Q: What surface does this minibinder cover on its target, a DUF1285 domain-containing protein from Shewanella?

The target sequence is MEKMTDSIQHTLKQFAADSALTTTTPLCSEVPLFDINALGDWTYLGTSLPAKFAKLFASILHCIDDEYFLITPVEKVRVQVEDAPLLIVDFERAQPHSLLNVSTSIGTLHHNVDIKQMKLTDDSVYLPLERGLWGKLGRACYYNFVNEFNLSDLNEQ

The starting binder is EEEEEEEKEKLKEKIKKLLQKMMNSNDIKEIKRIAEKIIDLVEESGFDRKQKAKIVIEALDEVDFDELNKDDENYELVLDVILKIFMKVKKKQQ

Modelled complex:
């Protein structure tokens, strides 16, 4: 019993070392590991991911050539994103007043977001965030933004 | 049934205790060893892939990661370990 436990520990150490030497492997999977829907909600293997883990993983989320990855020194993992990876649910003016501080549905905070770089669609506003990411204004936030910034003057870009 | 739910709860509790031990450790080798033990427990459980994901998420959710600070020297290690746990569940789904 004890000798088998020692052998298991040795095997685990070797497995961990092999994993540390391996970068992100190419994955061919019919079911994505992580998904972010149009409301900014994360799922893991089809199971809802609590916001606190979405928040942690968002800190390493990158958009590179319109593809999304979680990137650590040793891992690169694809994330499927339906619309925008982050849903903005609140904002306040920063200094200068052309900048905003925004918060998202999963609890991330993003400072000094430049509204001059926003993208408009017929009924949506997208703001540029870190690491190539975009935040989409949620519905209530969108109406507050329109009232604050006279969106009709900006609609034509 | 009820016996299956007892097994899920037992597994979740084992994983939770290991996670708490990991969060209290300053030893990188111990942290990695605990992560692999969690993966082995889930893999050997006999639950299907979706049940395994749910058990892992629930166990992780019961541990307080809100105290994890980006300035902590172990932040990246813990985040990397958490990500590895999620990845390894998928890798051994059969």
């Amino acid at each position: 019993m004890e000798k088998m436990t020692d052998s298991i520990q040795h095997t685990l150490k070797q497995f961990a070392a092999d994993s540390a030497l391996t970068t992100t492997t190419p994955l061919c999977s019919e079911v994505p590991l992580f998904d972010i829907n149009a409301l900014g909600d994360w799922t893991y293997l089809g199971t809802s991911l609590p916001a606190k883990f979405a928040k942690l993983f968002a800190s390493i989320l990158h958009c590179i050539d319109d593809e999304y990855f979680l990137i650590t020194p040793v891992e690169k993992v694809r994330v499927q994103v339906e619309d925008a990876p982050l849903l903005i649910v609140d904002f306040e003016r920063a200094q200068p007043h052309s900048l905003l501080n925004v918060s998202t549905s999963i609890g991330t905070l993003h400072h000094n977001v430049d509204i001059k770089q926003m993208k408009l669609t017929d009924d949506s506003v997208y703001l540029p965030l870190e690491r190539g990411l975009w935040g989409k204004l949620g519905r209530a936030c969108y109406y507050n933004f329109v009232n604050e910034f006279n969106l009709s003057d900006l609609n034509e870009q | 049934e009820e016996e299956e739910e007892e097994e899920k709860e037992k597994l979740k509790e084992k994983i939770k205790k290991l996670l708490q031990k990991m969060m209290n450790s300053n030893d990188i080798k111990e942290i990695k060893r605990i992560a692999e033990k969690i993966i082995d427990l889930v893999e050997e459980s006999g639950f299907d892939r979706k049940q395994k994901a749910k058990i892992v998420i629930e166990a992780l959710d019961e541990v307080d990661f809100d105290e994890l600070n980006k300035d902590d020297e172990n932040y990246e290690l813990v985040l990397d370990v958490i990500l590895k746990i999620f990845m390894k569940v998928k890798k051994k789904q059969q």

A: Its third and fourth helices cover a largely hydrophobic patch that includes target Phe34, Tyr44, Leu49, Phe53 and Phe57, with Lys52 and Glu75 nearby. All structures and binding effects here are computed estimates, untested by experiment.

Q: Each trial mutates the binder and is compared with the running best, initially the starting design. Could Phe86Thr with Lys90Arg weaken the interaction?

A: Yes, it is predicted to. In the fourth helix, Phe86 lies against target Phe34, Tyr44, Leu49 and Phe57, and Lys90 against Leu33 and Leu45. The variant has no reliable pose, so its contacts cannot explain the loss.

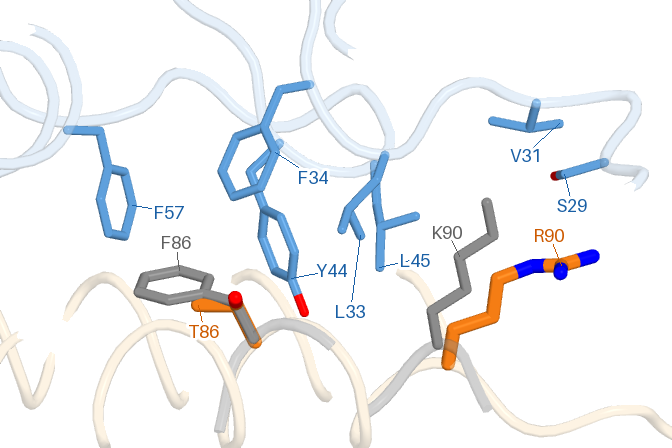
Phe86Thr and Lys90Arg, overlaid on the earlier pose near target Leu33, Phe34 and Tyr44, with old side chains gray, new ones orange and target residues blue. In every panel, a dashed line is a polar contact in that particular model; the text goes by what most predictions agree on, which may be fewer bonds.

Q: Does Lys90Ala alone make the association less stable?

A: No, the modeled association becomes far more stable, and this is the new running best. Alanine gives up a hydrogen bond to the backbone of target Val31 but still touches Leu33 and Leu45. A small, uncharged group probably suits those leucines better than a long, charged one.

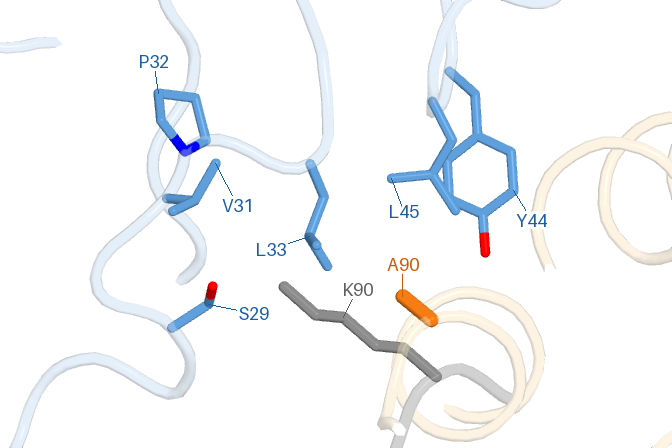
Lys90Ala beside target Val31, Leu33 and Leu45.

Q: What does Leu60Phe do to affinity?

A: It leaves predicted affinity about the same, so the running best stands. Either side chain reaches from the third helix to target Phe53, and the ring finds no new partner. Binder Ile28 loses touch with target Ser7 and Thr11.

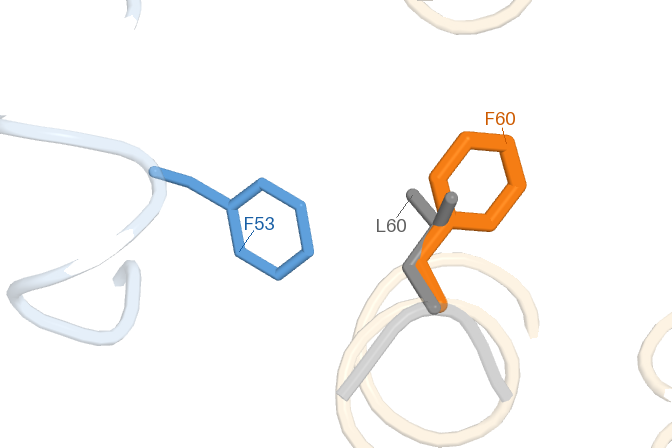
Leu60Phe next to target Phe53.

Q: Say we introduce Phe86His. Gain, loss, or no real change?

A: A large predicted loss, with no dependable pose. Histidine is smaller and more polar than phenylalanine, and plausibly a poor match for the greasy pocket around target Phe34, Leu49 and Phe57.

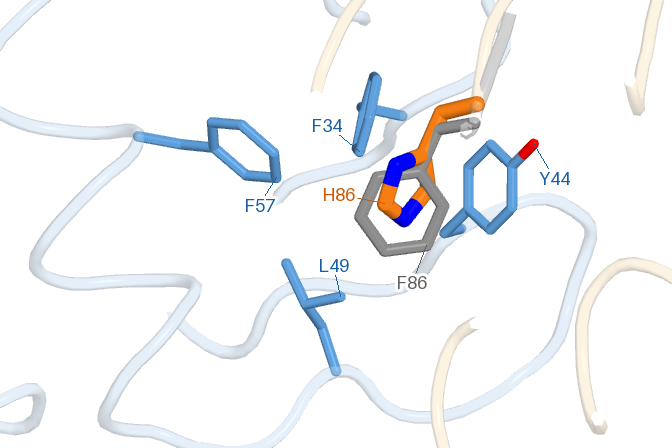
Phe86His with target Phe34, Tyr44, Leu49 and Phe57.

Q: Is Ile57Val with Phe86His likely to hurt the interaction?

A: Yes, it is expected to hurt badly. In the third helix, valine keeps isoleucine's contacts with target Tyr44, Thr47, Leu49 and Pro50. His86 retains the backbone hydrogen bond to target Tyr44 but loses Leu49. Given its effect alone, histidine is the likelier cause.

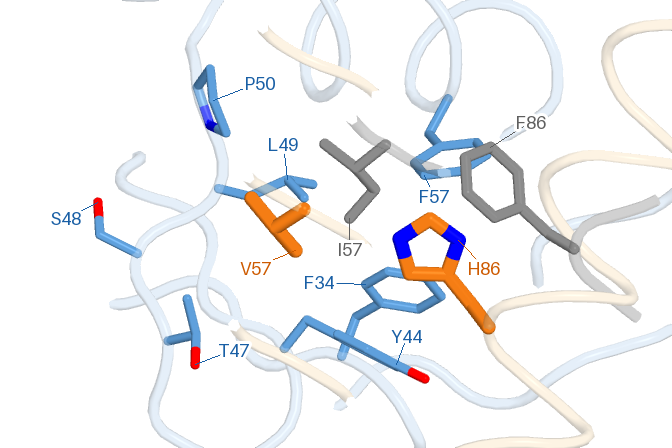
Ile57Val and Phe86His among target Phe34, Tyr44, Leu49 and Pro50.

Q: True or false: Ala53Phe with Lys84Arg makes a weaker binder.

A: True, in the prediction. Arg84 trades contact with target Phe15 for a salt bridge to Glu75. The ring at binder position 53 keeps target Tyr44 but loses Leu45, and neighboring binder Ile57 loses target Tyr44 and Thr47. The ring may crowd that loop, though neither mutation is isolated.

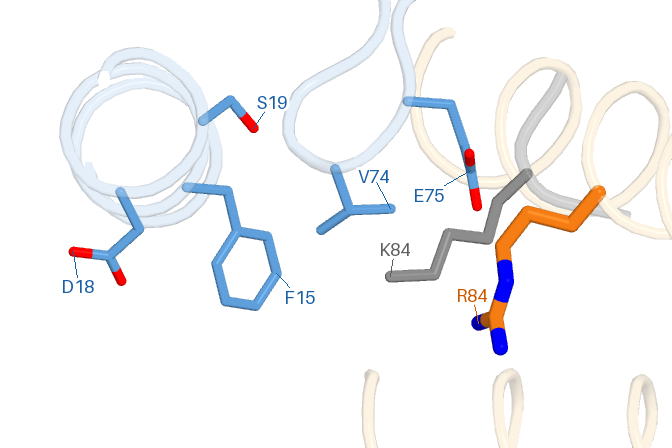
Lys84Arg near target Phe15 and Glu75.

Q: Could Ile38Val, Glu76Leu and Phe86His together weaken the interaction?

A: Yes, the model has it weakening sharply. Binder position 38, in the second helix, has no lasting target contact either way, and Leu76 only grazes target Ile60, Thr72 and Pro73. His86 loses target Leu49 and Phe57, again suggesting a poorly filled pocket.

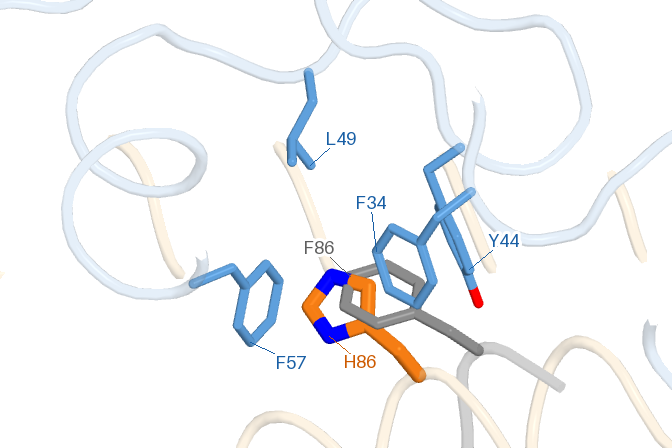
Phe86His facing target Phe34, Tyr44, Leu49 and Phe57.

Q: Do Ile57Val, Glu76Leu and Met87Lys make the association less stable?

A: No, predicted stability rises, and all three enter the running best. Val57 keeps its loop contacts, and Leu76 settles against target Leu12, which glutamate only brushed. Lys87 gives up methionine's packing on target Leu33 and Val77, keeps Cys28 and forms a salt bridge with Glu75. Both the hydrophobic match and the charge pair could contribute.

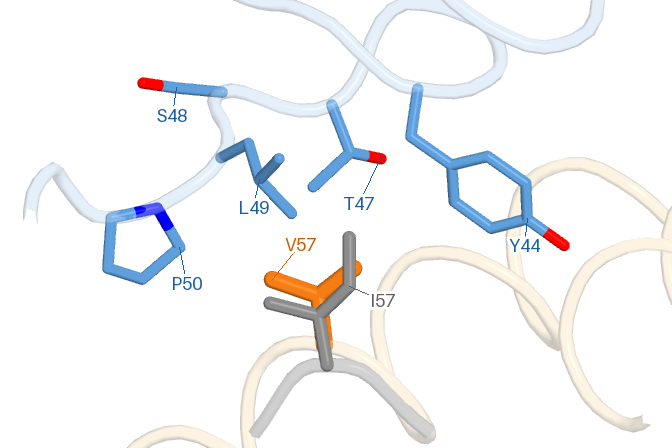
Ile57Val against target Tyr44, Thr47, Leu49 and Pro50.

Q: What do Asn26Ser, Val63Thr and Leu79Ala do to affinity?

A: Predicted affinity hardly moves, and none is kept. In the binder's loops, position 26 still only skims the target, and Thr63 preserves a backbone hydrogen bond to target Lys52. Ala79 touches target Leu56 instead of Phe57 and Ile60. Binder Ile82 gains target Phe53, which may compensate.

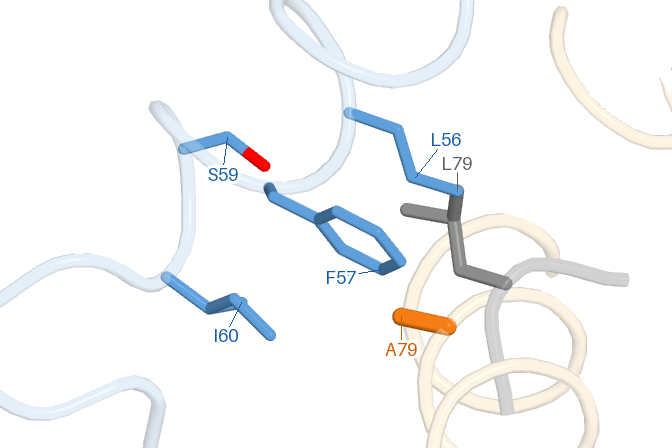
Leu79Ala near target Leu56, Phe57 and Ile60.

Q: Say we make Val57Asp. Gain, loss, or no real change?

A: A large computed loss. Valine rests on target Tyr44, Thr47, Leu49 and Pro50, whereas aspartate holds no stable contact, and binder Ala53 loses target Tyr44 and Leu45 too. Burying a carboxylate against this mostly nonpolar loop is probably too costly.

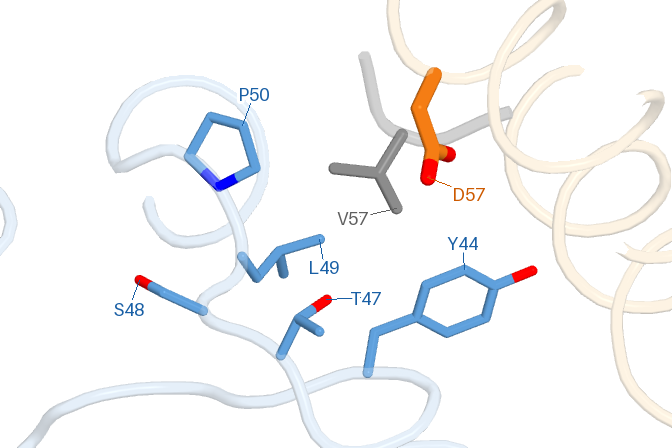
Val57Asp by target Tyr44, Thr47, Leu49 and Pro50.

Q: Are Ala53Leu, Asp61Gly and Phe86Leu likely to hurt the interaction?

A: No, predicted binding stays similar, and the running best is unchanged. Leu53 keeps target Tyr44 but loses Leu45, Gly61 forfeits the salt bridge to target Lys52, and Leu86 touches only target Tyr44 and Phe53. The pose shifts, bringing binder Leu68 and Leu79 onto target Leu56, perhaps offsetting those losses.

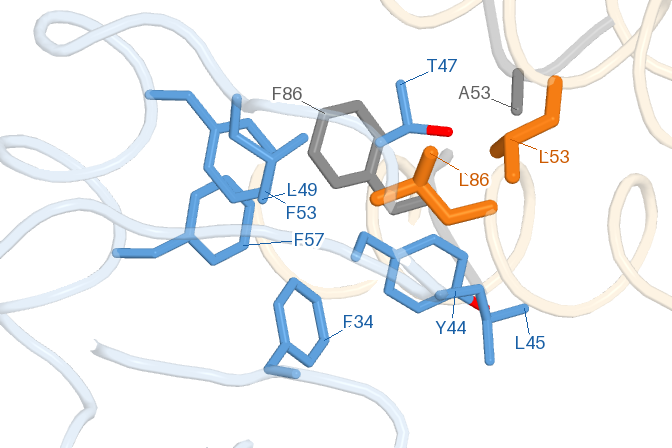
Phe86Leu and Ala53Leu around target Tyr44, Leu45 and Phe53.

Q: True or false: Tyr75Phe with Phe86His makes a weaker binder.

A: True, a much weaker one by prediction. Phe75 loses tyrosine's hydrogen bond to target Ser59, keeps Leu56 and adds Ile8. His86 exchanges target Leu49 and Phe57 for Leu33, which could account for the drop.

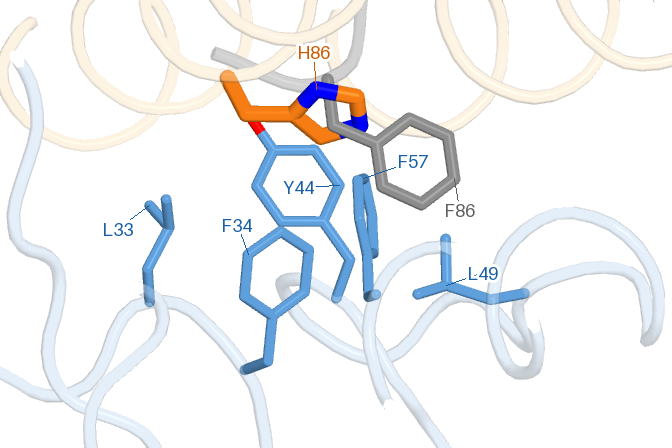
Phe86His among target Leu33, Phe34, Leu49 and Phe57.

Q: Could Asn74Leu with Ile82Phe weaken the interaction?

A: Unlikely; it is predicted to strengthen it, and both join the running best. Position 74 makes no sustained target contact before or after, while Phe82, like isoleucine, meets target Phe57. Elsewhere, binder Phe65 gains target Lys52 and binder Leu83 gains target Glu75. Aromatic packing may help, but the contacts do not single out a cause.

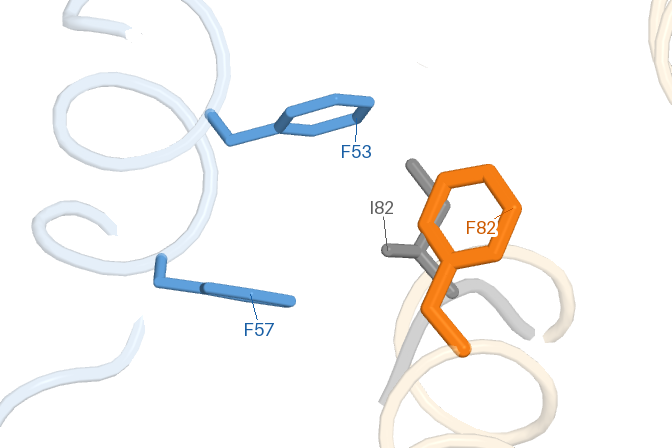
Ile82Phe near target Phe53 and Phe57.

Q: Do Phe82His, Phe86Leu and Ala90Leu make the association less stable?

A: Yes, far less stable in the model. His82 lets go of target Phe57, and Leu86 loses target Leu49 and the hydrogen bond to Tyr44, although Leu90 adds target Leu33 and Tyr44. Since Leu86 was tolerated in another combination, polarity at 82 or bulk at 90 may matter here.

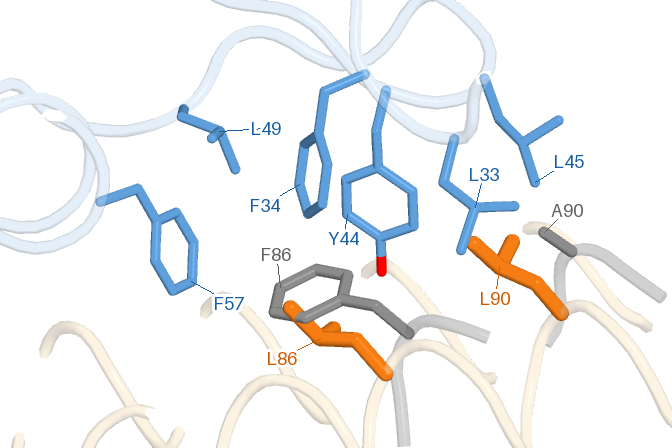
Phe86Leu and Ala90Leu beside target Leu33, Phe34, Tyr44 and Leu45.

Q: What do Lys32Val and Phe86His do to affinity?

A: They greatly reduce predicted affinity. Lys32, in the second helix, has no regular target contact to lose, so suspicion falls on histidine. The variant's pose is too uncertain to say more.

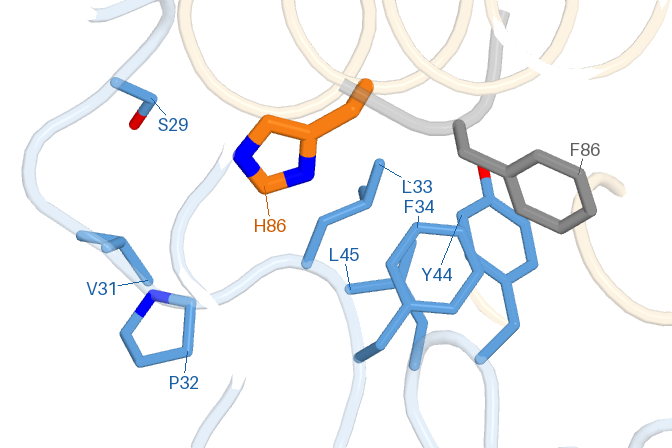
Phe86His near target Leu33, Phe34 and Tyr44.

Q: Say we combine Leu60Val, Asp80His and Ala90Thr. Gain, loss, or no real change?

A: A predicted loss. Val60 still touches target Phe53, and Thr90 adds a hydrogen bond to target Tyr44. His80 moves to target Leu12, abandoning aspartate's hydrogen bond to Thr72. The pose shifts, and binder Leu79 and Phe82 both leave target Phe57, which may outweigh the new bond.

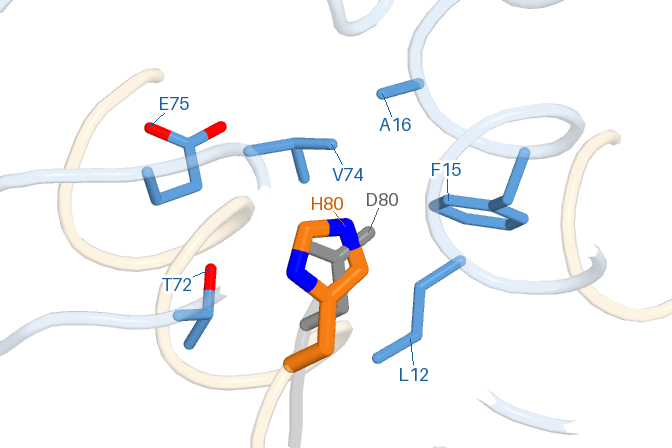
Asp80His near target Leu12, Thr72 and Glu75, with the old binder overlaid on the new pose.

Q: Is Leu79Met with Phe86His likely to hurt the interaction?

A: Yes, severely, according to the prediction. Met79 keeps target Phe57 and Ile60, but His86 leaves its pocket for target Cys28 and Leu33. In the shifted pose, binder Phe82 takes over target Tyr44 and Leu49, apparently without making up the loss.

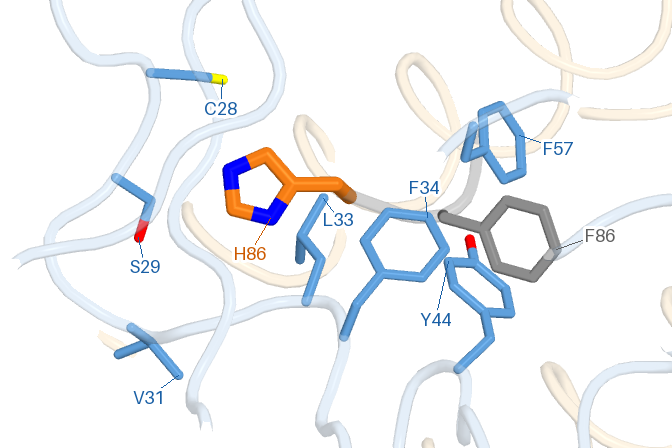
Phe86His with target Cys28, Leu33, Phe34 and Tyr44.

Q: True or false: Arg49His, Lys84Phe and Ala90Val make a weaker binder.

A: True, predicted binding is far weaker. His49 loses arginine's faint contact with target Leu45, position 84 still only brushes target Glu75, and Val90 stays on target Leu45. Binder Leu76 and Phe82 lose target Leu12 and Phe57, respectively. Branched valine may fit poorly, but the contacts leave the size of the drop unexplained.

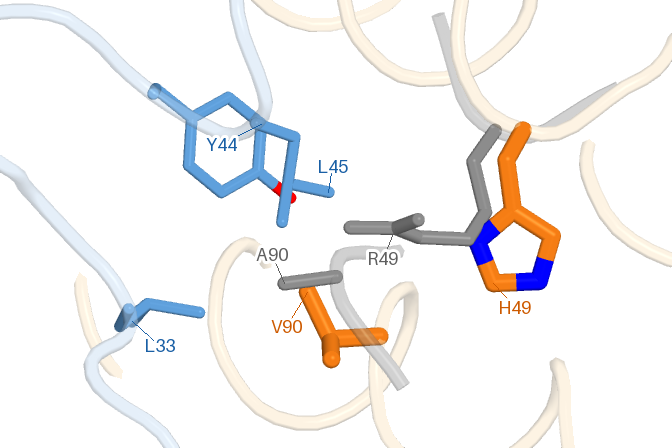
Ala90Val and Arg49His near target Leu33, Tyr44 and Leu45, with the old binder overlaid on the new pose.

Q: Which design is best overall?

A: The one carrying Ile57Val, Asn74Leu, Glu76Leu, Ile82Phe, Met87Lys and Lys90Ala. It is predicted to bind far better than the start, with a confidently modeled interface.

Its sequence is EEEEEEEKEKLKEKIKKLLQKMMNSNDIKEIKRIAEKIIDLVEESGFDRKQKAKIVVEALDEVDFDELNKDDELYLLVLDVFLKIFKKVAKKQQ

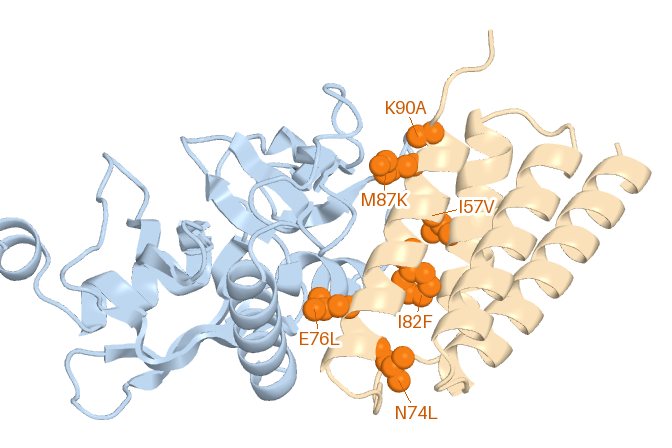
The final complex, with the target pale blue, the binder pale orange and side chains that differ from the start as orange spheres.

Q: What does this target want from a binder?

A: The predictions favor a hydrophobic core, with binder Phe86 in the pocket of target Phe34, Tyr44, Leu49 and Phe57, supported by Leu83 and Phe82. They favor valine or isoleucine at binder position 57, leucine or phenylalanine at 60, and alanine at 90, against target Leu45.

Around that core, the best model pairs binder Asp61 with target Lys52, Lys87 with target Glu75, Asp80 with target Thr72, and Leu76 with target Leu12. The individual worth of these contacts is less certain, as they change only in combinations.

The clearest things to avoid are histidine at 86, aspartate at 57 and lysine at 90. On these predictions, an added salt bridge or hydrogen bond is no assurance of a gain when hydrophobic packing slips elsewhere.